# Substitutions in a minibinder against a Bacillus DUF2642 protein

The target was a DUF2642 domain-containing protein from Bacillus.

Target sequence: MLHLQKYINQPVQVTLSGNLPFEGIMIDKGSDIIVLYDGEKYMYISSLHIQHLTPIIDSLQFDNLTIPESLLPQDMISTESTISLRKTLQVAKGQFIELALSYEHFLHGYVTHIMNDYFVFLSPVYQTLYIPFHHVKYLIPYKEAETPYGLEREKLSPAPSKLTLARTFSEQIKKLKQQIILLDLGATNYKIGKLVEVTDNQIELITARNQHFHFNLHHIKAIHFPYQNHK

Starting binder sequence: SSRYHRLYEETYKEALKAGLFAAWIRLESEKREKLVDIYEDYEEGLAKGEPEEAEAAFDRRLEALLADFRREFRKLQ

Structure prediction before any mutation:
Amino acid sequence: MLHLQKYINQPVQVTLSGNLPFEGIMIDKGSDIIVLYDGEKYMYISSLHIQHLTPIIDSLQFDNLTIPESLLPQDMISTESTISLRKTLQVAKGQFIELALSYEHFLHGYVTHIMNDYFVFLSPVYQTLYIPFHHVKYLIPYKEAETPYGLEREKLSPAPSKLTLARTFSEQIKKLKQQIILLDLGATNYKIGKLVEVTDNQIELITARNQHFHFNLHHIKAIHFPYQNHK
Amino acid sequence: SSRYHRLYEETYKEALKAGLFAAWIRLESEKREKLVDIYEDYEEGLAKGEPEEAEAAFDRRLEALLADFRREFRKLQ
């Protein structure tokens, strides 16, 4: 990853964990992110999750592609400084994005708040989620005025919430003690339960069948909870 | 604070009607970060044993923040 500068303005293929390939012209890079453009969309890919990258040779698909003057959609124009995942998320606030987490978890929605080591993401499917930065695999912005699922913007509104925001992920999770929460989008039964204990490095859930599960906090990709629309 | 939440809801509804949602999110997020600073400074004042001064500073800074939020939101419209 150290010598990616030589691939700027070249077509490349990037393979992420899970053998997910991306092809496009590398138009920018930063300390922890690269940007590919394929003629239609911008793909902001975390360097942490790249398995390998190789130039594409003799591809007619990219021969006449105009390199954009802007590296981001109008609402995501960055400063002159080197890009990063944190800066990209800051610029993306309020813009609809496709967001991929480690292990093939996919979200569509928008970033609302960025804290020290996590951000708040609003999904029409899961409502408010708390997501640590290091689990982001990539993001792809929607075009201006597009919305996910064909929904009107009013249906994508933030839920009113009484929870204040903490600066760290662990402190934010502590606010959910004694509530039922879902880890990593709730894909398995053991990742859904009542939050009974929280430390700086692990949490304990009680599942529906009253089993106690302990999780390493650093391996949790996203947290959300039901009943977010309570008054 | 409940005062911040009310302004949040009011400006959110107006932003949706005006097609200003993305700009509103960026504005609100900036103000929310300042609100976190205000709460932290308040807690530090309590820890120093200065509760009356901490509360007065909190109220003053919160009202200034709300006024800034309203003013900047009007500029978006």

All structures and binding effects described here were predicted by computation, not measured.

## His5Ile + Tyr12Asp

For binding to the target, His5Ile + Tyr12Asp was predicted to be detrimental. In helix 1 of the starting binder, the first parent, His5 only grazed the target, whereas Tyr12 lay against target Ser157 and Pro158 and hydrogen-bonded to the Ser157 backbone. The mutant could not be placed reliably. A short, charged aspartate probably suited this proline-rich loop poorly, although neither substitution was tested alone.

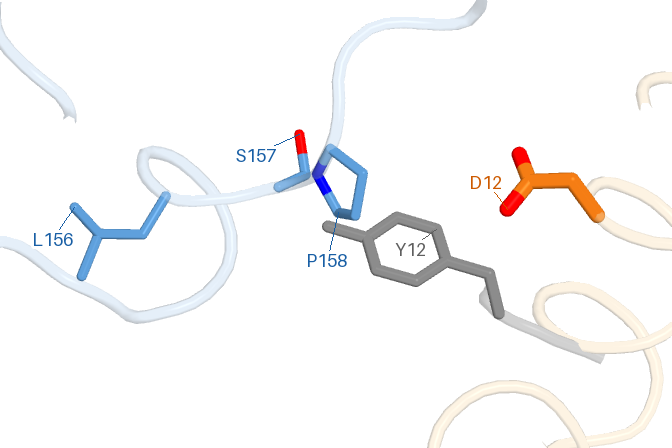
Tyr12Asp laid onto the parent's pose, with the old side chain in gray, the new one in orange, and target Leu156, Ser157 and Pro158 in blue. Throughout, dashed lines are the polar contacts of just the one model drawn; the text follows the consensus of the predictions, so the two can differ.

## Tyr12Arg

The next mutant carried Tyr12Arg, which tended to worsen modelled binding. No dependable bound arrangement emerged. Arginine can donate hydrogen bonds, as tyrosine had to target Ser157, so the result suggested that an uncharged packing surface mattered more here than the presence of a donor.

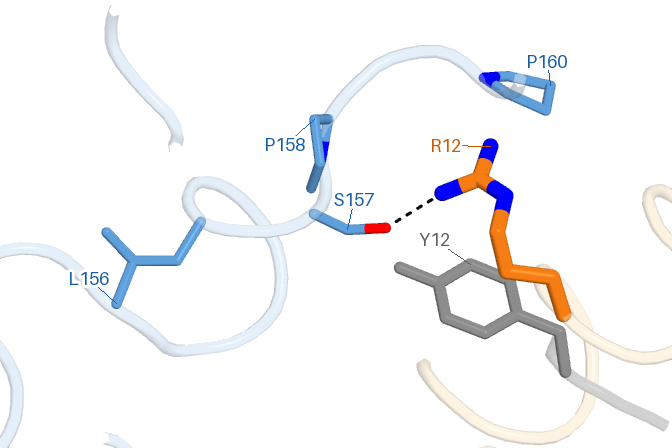
Tyr12Arg beside target Leu156, Ser157, Pro158 and Pro160.

## Tyr12Arg + Val36Met

With Tyr12Arg + Val36Met on the binder, predicted affinity decreased relative to the parent. Val36, in helix 2, had rested against target Arg167, but the mutant's placement was too uncertain to assign new contacts. Methionine did not rescue Tyr12Arg, and its own effect remained unknown.

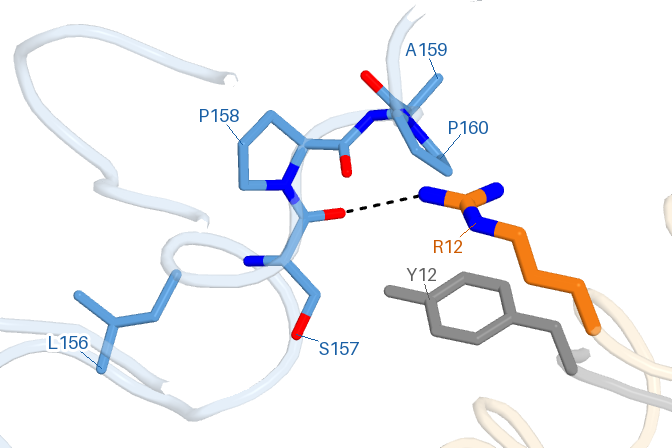
Tyr12Arg in the double mutant, with target Leu156 through Pro160.

## Leu16Phe

Leu16Phe made computed binding deteriorate versus the parent. Leu16, in helix 1, had leaned on target Glu154, and with phenylalanine there the binder found no well-defined position. Both residues are hydrophobic, so the larger, more rigid ring may have been hard to accommodate.

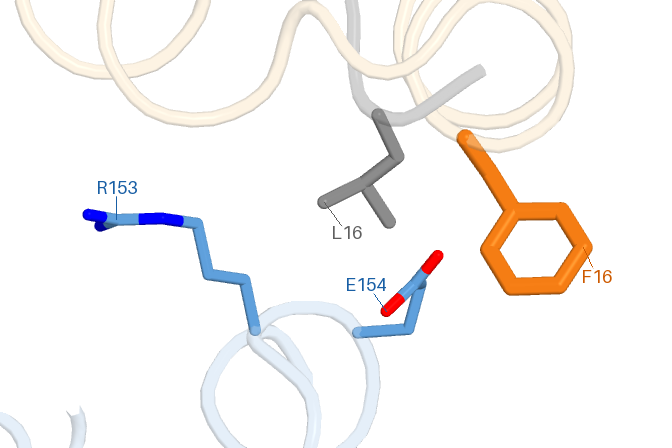
Leu16Phe near target Arg153 and Glu154.

## Phe21Ala + Glu33Lys

As far as predicted binding went, Phe21Ala + Glu33Lys was harmful. In the parent's helix 2, Phe21 met target Tyr110 and Glu33 formed a salt bridge with target Lys93. The mutant gave no trustworthy complex. Removing the ring, setting a positive charge opposite lysine, or both could have been responsible.

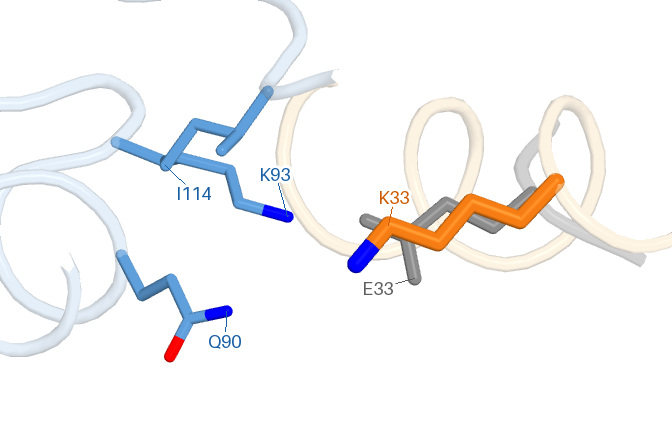
Glu33Lys with target Gln90, Lys93 and Ile114.

## Phe21Asn + Arg32Met

Next came Phe21Asn + Arg32Met, which tended to improve modelled binding. Binder Asn21 gave up the contact with target Tyr110 and found no lasting partner, while Met32 lay against target His113 and Leu165, as arginine had. An uncharged chain may have suited that partly nonpolar patch, but the contacts did not clearly explain the gain. This mutant became the parent.

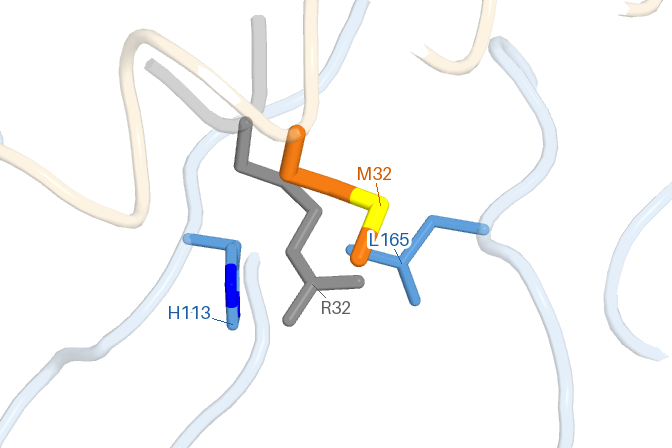
Arg32Met beside target His113 and Leu165.

## Leu16Gln

With Leu16Gln on the binder, expected affinity roughly matched the parent's. Leucine's packing against target Glu154 gave way to a hydrogen bond from glutamine to that residue's backbone, apparently an even exchange. A flexible polar chain was thus tolerated where phenylalanine had not been. The parent kept Leu16.

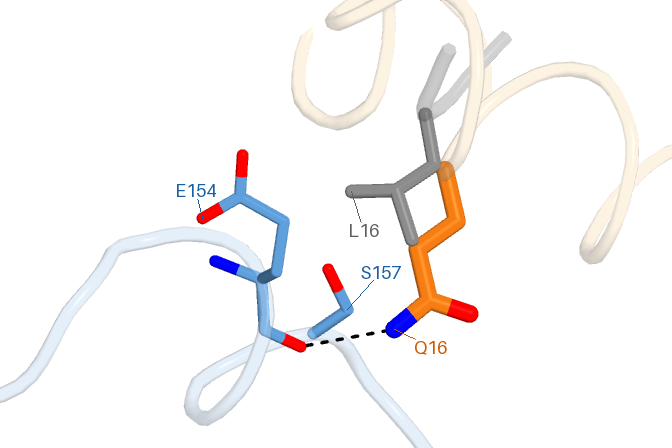
Leu16Gln with target Glu154 and Ser157.

## Ile25Leu

Ile25Leu weakened predicted binding compared with the parent. Ile25, in helix 2, had fitted against target Gly94 and the strand residues Tyr110 and Thr112. Leucine kept the strand contacts but lost Gly94, as did nearby binder Ala22. Because the two side chains are isomers, the position of the branch probably mattered more than hydrophobicity.

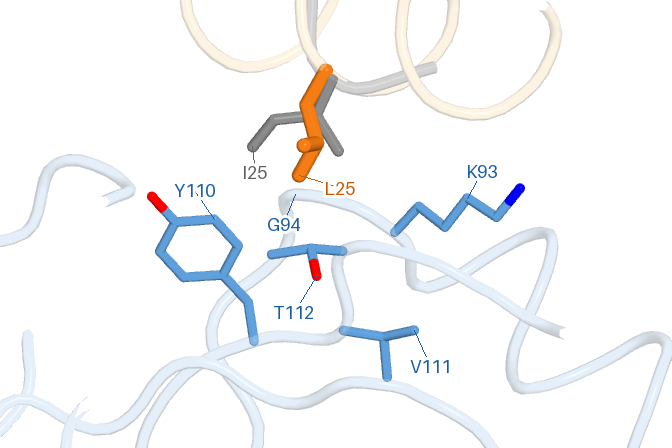
Ile25Leu among target Lys93, Gly94, Tyr110, Val111 and Thr112.

## Ala22Arg

In terms of computed binding, Ala22Arg was beneficial. Both the old and the new side chain in helix 2 rested on target Gly94, so the contacts left the gain unexplained. Arginine's length and charge plausibly suited the polar surroundings, which included target Gln95 and Glu144. Arg22 was carried forward.

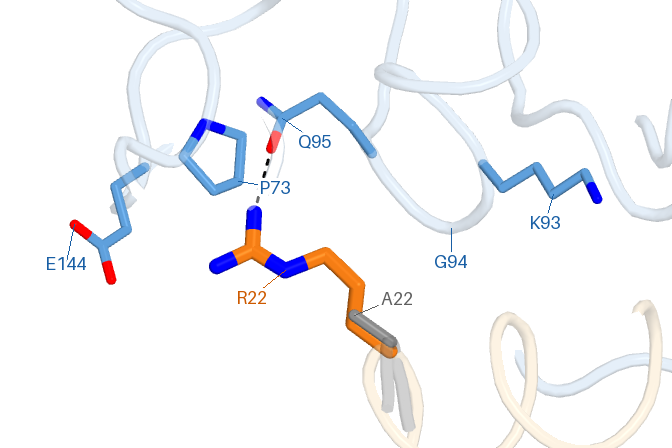
Ala22Arg with target Pro73, Lys93, Gly94, Gln95 and Glu144.

## Tyr8Ile + Ile25Phe

The following mutant carried Tyr8Ile + Ile25Phe, which tended to worsen predicted binding. Ile8, in helix 1, preserved tyrosine's contact with target Pro160. Phe25 retained target Gly94 and Tyr110 and added Thr112 and Leu122, while binder Leu16 reached target Ser157. However, binder Ser29 lost its hydrogen bond to the target Thr112 backbone. The ring may have gained packing at the expense of a close fit along helix 2, though its effect was not isolated.

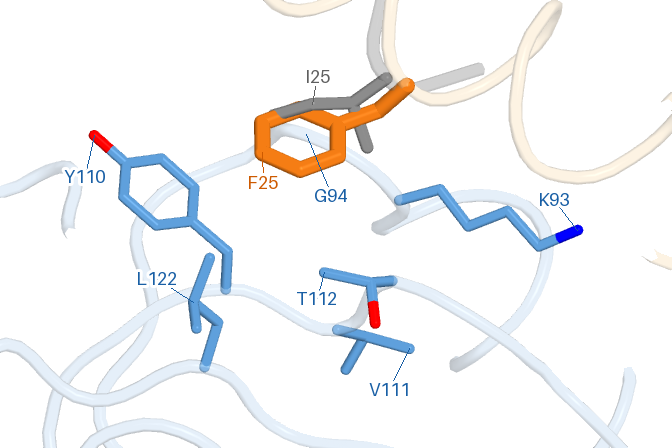
Ile25Phe among target Gly94, Tyr110, Thr112 and Leu122.

## Ser29Glu + Glu40Asp

With Ser29Glu + Glu40Asp on the binder, modelled affinity fell far below the parent's. Ser29 had hydrogen-bonded to target Lys93 and the Thr112 backbone, and Glu40, farther along helix 2, had paired with target Arg167. No reliable complex was obtained. Glutamate may have been too large for serine's place, and aspartate too short to maintain the salt bridge.

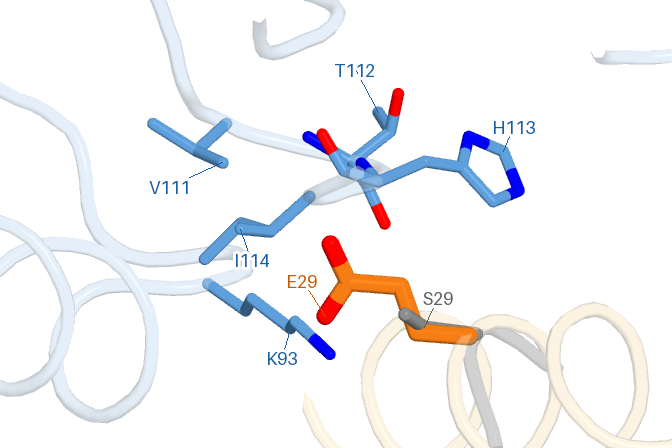
Ser29Glu laid onto the parent's pose, with target Lys93 and Val111 through Ile114.

## Glu33Trp + Asp37Gln

Glu33Trp + Asp37Gln made predicted binding deteriorate sharply. In this parent's helix 2, Glu33 only brushed target Lys93, Ile114 and Arg167, while Asp37 formed a salt bridge with Arg167. The mutant's position was unresolved. Removing acidic groups from a face opposite lysine and arginine was a likely cause, perhaps compounded by tryptophan's bulk.

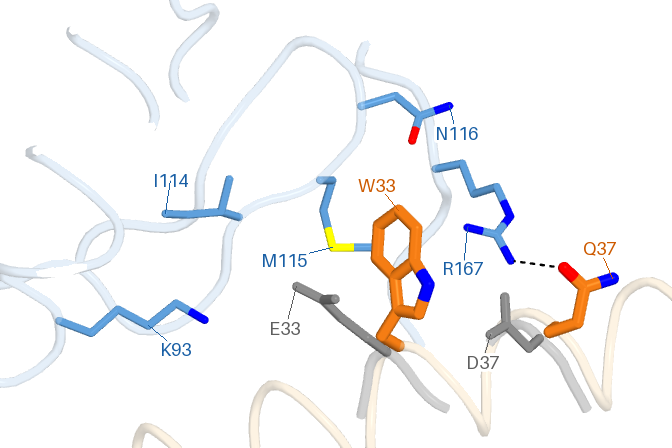
Glu33Trp + Asp37Gln with target Lys93, Ile114, Met115, Asn116 and Arg167.

## Tyr8Ala + Asn21Phe

For binding to the target, Tyr8Ala + Asn21Phe was computed to be favorable. Binder Ala8 lost the contact with target Pro160, but Phe21 settled against target Gly94, Tyr110, Arg153 and Ser157, where asparagine had held nothing consistently. Binder Tyr12 exchanged its hydrogen bond to the target Ser157 side chain for bonds to the Ser157 and Pro158 backbone, and binder His5 gained one to target Thr164.

The restored ring may have filled a gap, or the smaller residue 8 may have let helix 1 sit better. Both substitutions passed into the new parent.

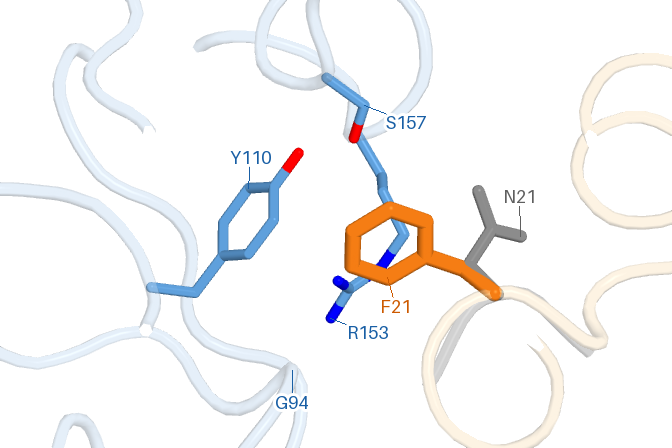
Asn21Phe among target Gly94, Tyr110, Arg153 and Ser157.

## Tyr12Ile

Then came Tyr12Ile, which tended to leave predicted binding unchanged. Isoleucine lacked tyrosine's hydrogen bonds but packed against target Pro158 and Pro160. Binder Trp24 lost touch with Pro160, while binder His5 moved onto it, shifting its hydrogen bonds from target Lys162 and Thr164 to the Pro160 and Ser161 backbone. Taken with the aspartate and arginine mutants, this suggested that position 12 chiefly needed nonpolar surface. Tyr12 was retained.

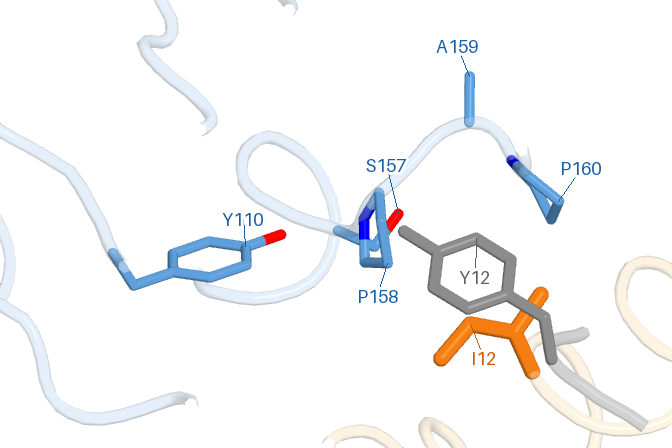
Tyr12Ile with target Tyr110 and Ser157 through Pro160.

## Phe21Glu + Glu40Gln

With Phe21Glu + Glu40Gln on the binder, computed affinity stayed near the parent's. Glu21 merely skimmed the patch around target Tyr110, and Gln40 lay against target Arg167 without the salt bridge. Binder Ile25 lost contact with target Lys93, and binder His5 traded its hydrogen bond to target Thr164 for one to the Ser161 backbone. A salt bridge gained between binder Glu33 and Lys93 may have offset the losses. Neither substitution was kept.

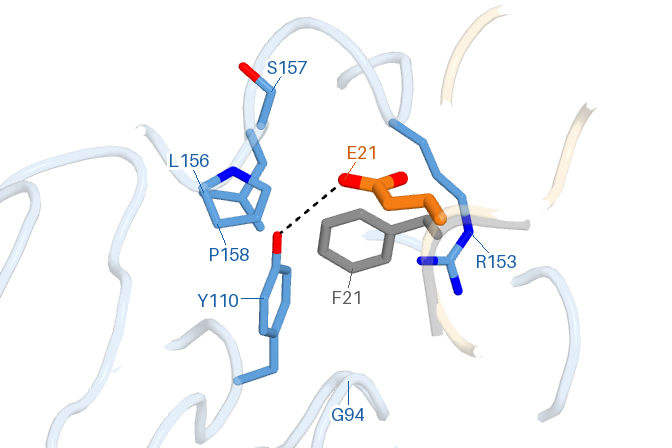
Phe21Glu near target Tyr110, Arg153, Ser157 and Pro158.

## Arg22His + Trp24Val

Arg22His + Trp24Val left modelled binding far weaker than the parent's. Arg22 had by now formed hydrogen bonds to target Gln95 and the Val91 and Lys93 backbone, while Trp24, also in helix 2, rested on target Pro160. The mutant docked differently, with His22 near target Asp28, Tyr44 and Glu69, and Val24 on Val91. The shorter side chains probably could not sustain the original arrangement, and the new contacts did not compensate.

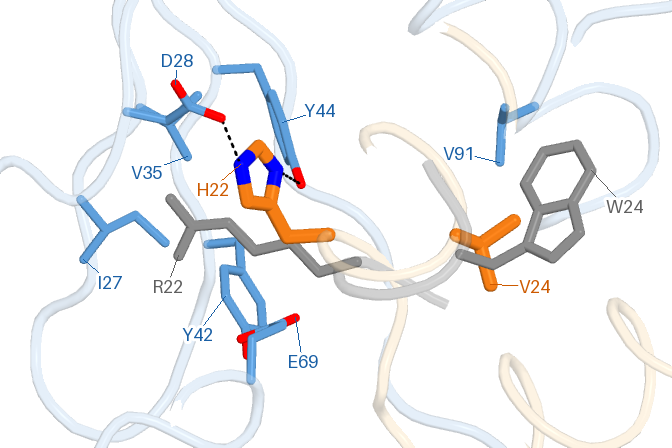
Arg22His + Trp24Val with the parent laid onto the mutant's pose, showing target Asp28, Tyr42, Tyr44, Glu69 and Val91.

## Phe21Tyr + Met32Arg

As far as predicted binding went, Phe21Tyr + Met32Arg was beneficial. Binder Tyr21 lost target Gly94 and Arg153 but stayed against Tyr110 and Ser157, adding a hydrogen bond to Tyr110. Arg32 gave up target Thr164, kept His113 and Leu165, and bonded to the Ser161 backbone. Elsewhere, binder Ala8 met target Pro160, binder Arg26 bonded to the target Lys93 backbone, and binder Tyr12 switched a bond from target Pro158 to Ala159, although binder His5 lost its hydrogen bonds.

Each new side chain combined packing with a polar contact, which may explain the gain, but neither could be credited alone. Both were kept.

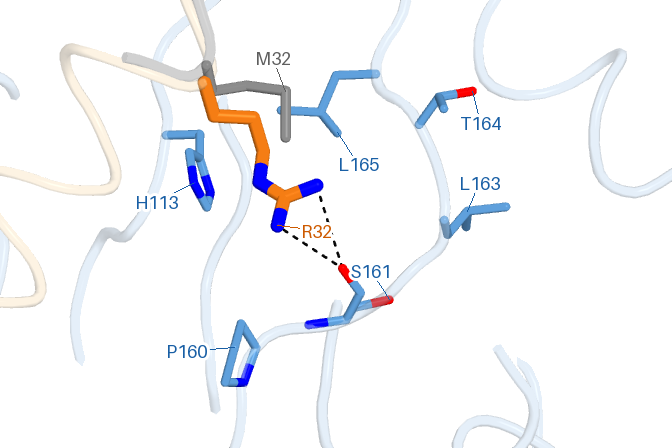
Met32Arg with target His113, Pro160, Ser161, Thr164 and Leu165.

## The final design and the target's preferences

This last mutant ranked best overall, with predicted binding far better than that of the starting design. It differed from the start by Tyr8Ala + Phe21Tyr + Ala22Arg, position 32 having returned to arginine.

Final binder sequence: SSRYHRLAEETYKEALKAGLYRAWIRLESEKREKLVDIYEDYEEGLAKGEPEEAEAAFDRRLEALLADFRREFRKLQ

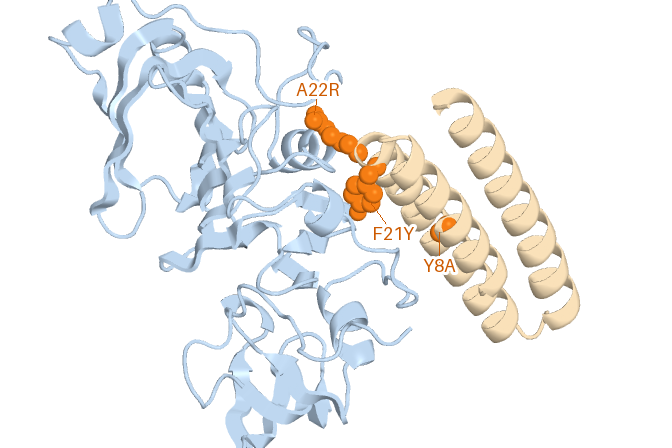
The final complex, with the target in pale blue, the binder in pale orange, and side chains that differ from the start as orange spheres.

The predictions favored a binder whose helix 2 carried most of the interface. Arginine at position 22, the only substitution to help on its own, ultimately hydrogen-bonded to target Gln95 and paired with target Glu144. At position 25, isoleucine was preferred to leucine. Tyr21 and Arg32 worked well together, each combining packing with a hydrogen bond, although both positions accepted other residues in double mutants. The small, polar Ser29 bonded to the target Thr112 backbone, and the acidic Glu33, Asp37 and Glu40 complemented target Lys93 and Arg167. On helix 1, the models favored tyrosine or isoleucine at position 12 against the target's proline-rich loop, while alanine sufficed at position 8.

The predictions argued against a charge at binder position 12 and against phenylalanine at 16. On the less direct evidence of paired substitutions, they also argued against enlarging residues 25 or 29, shortening Arg22 and Trp24 together, and stripping the negative charge from positions 33 and 37.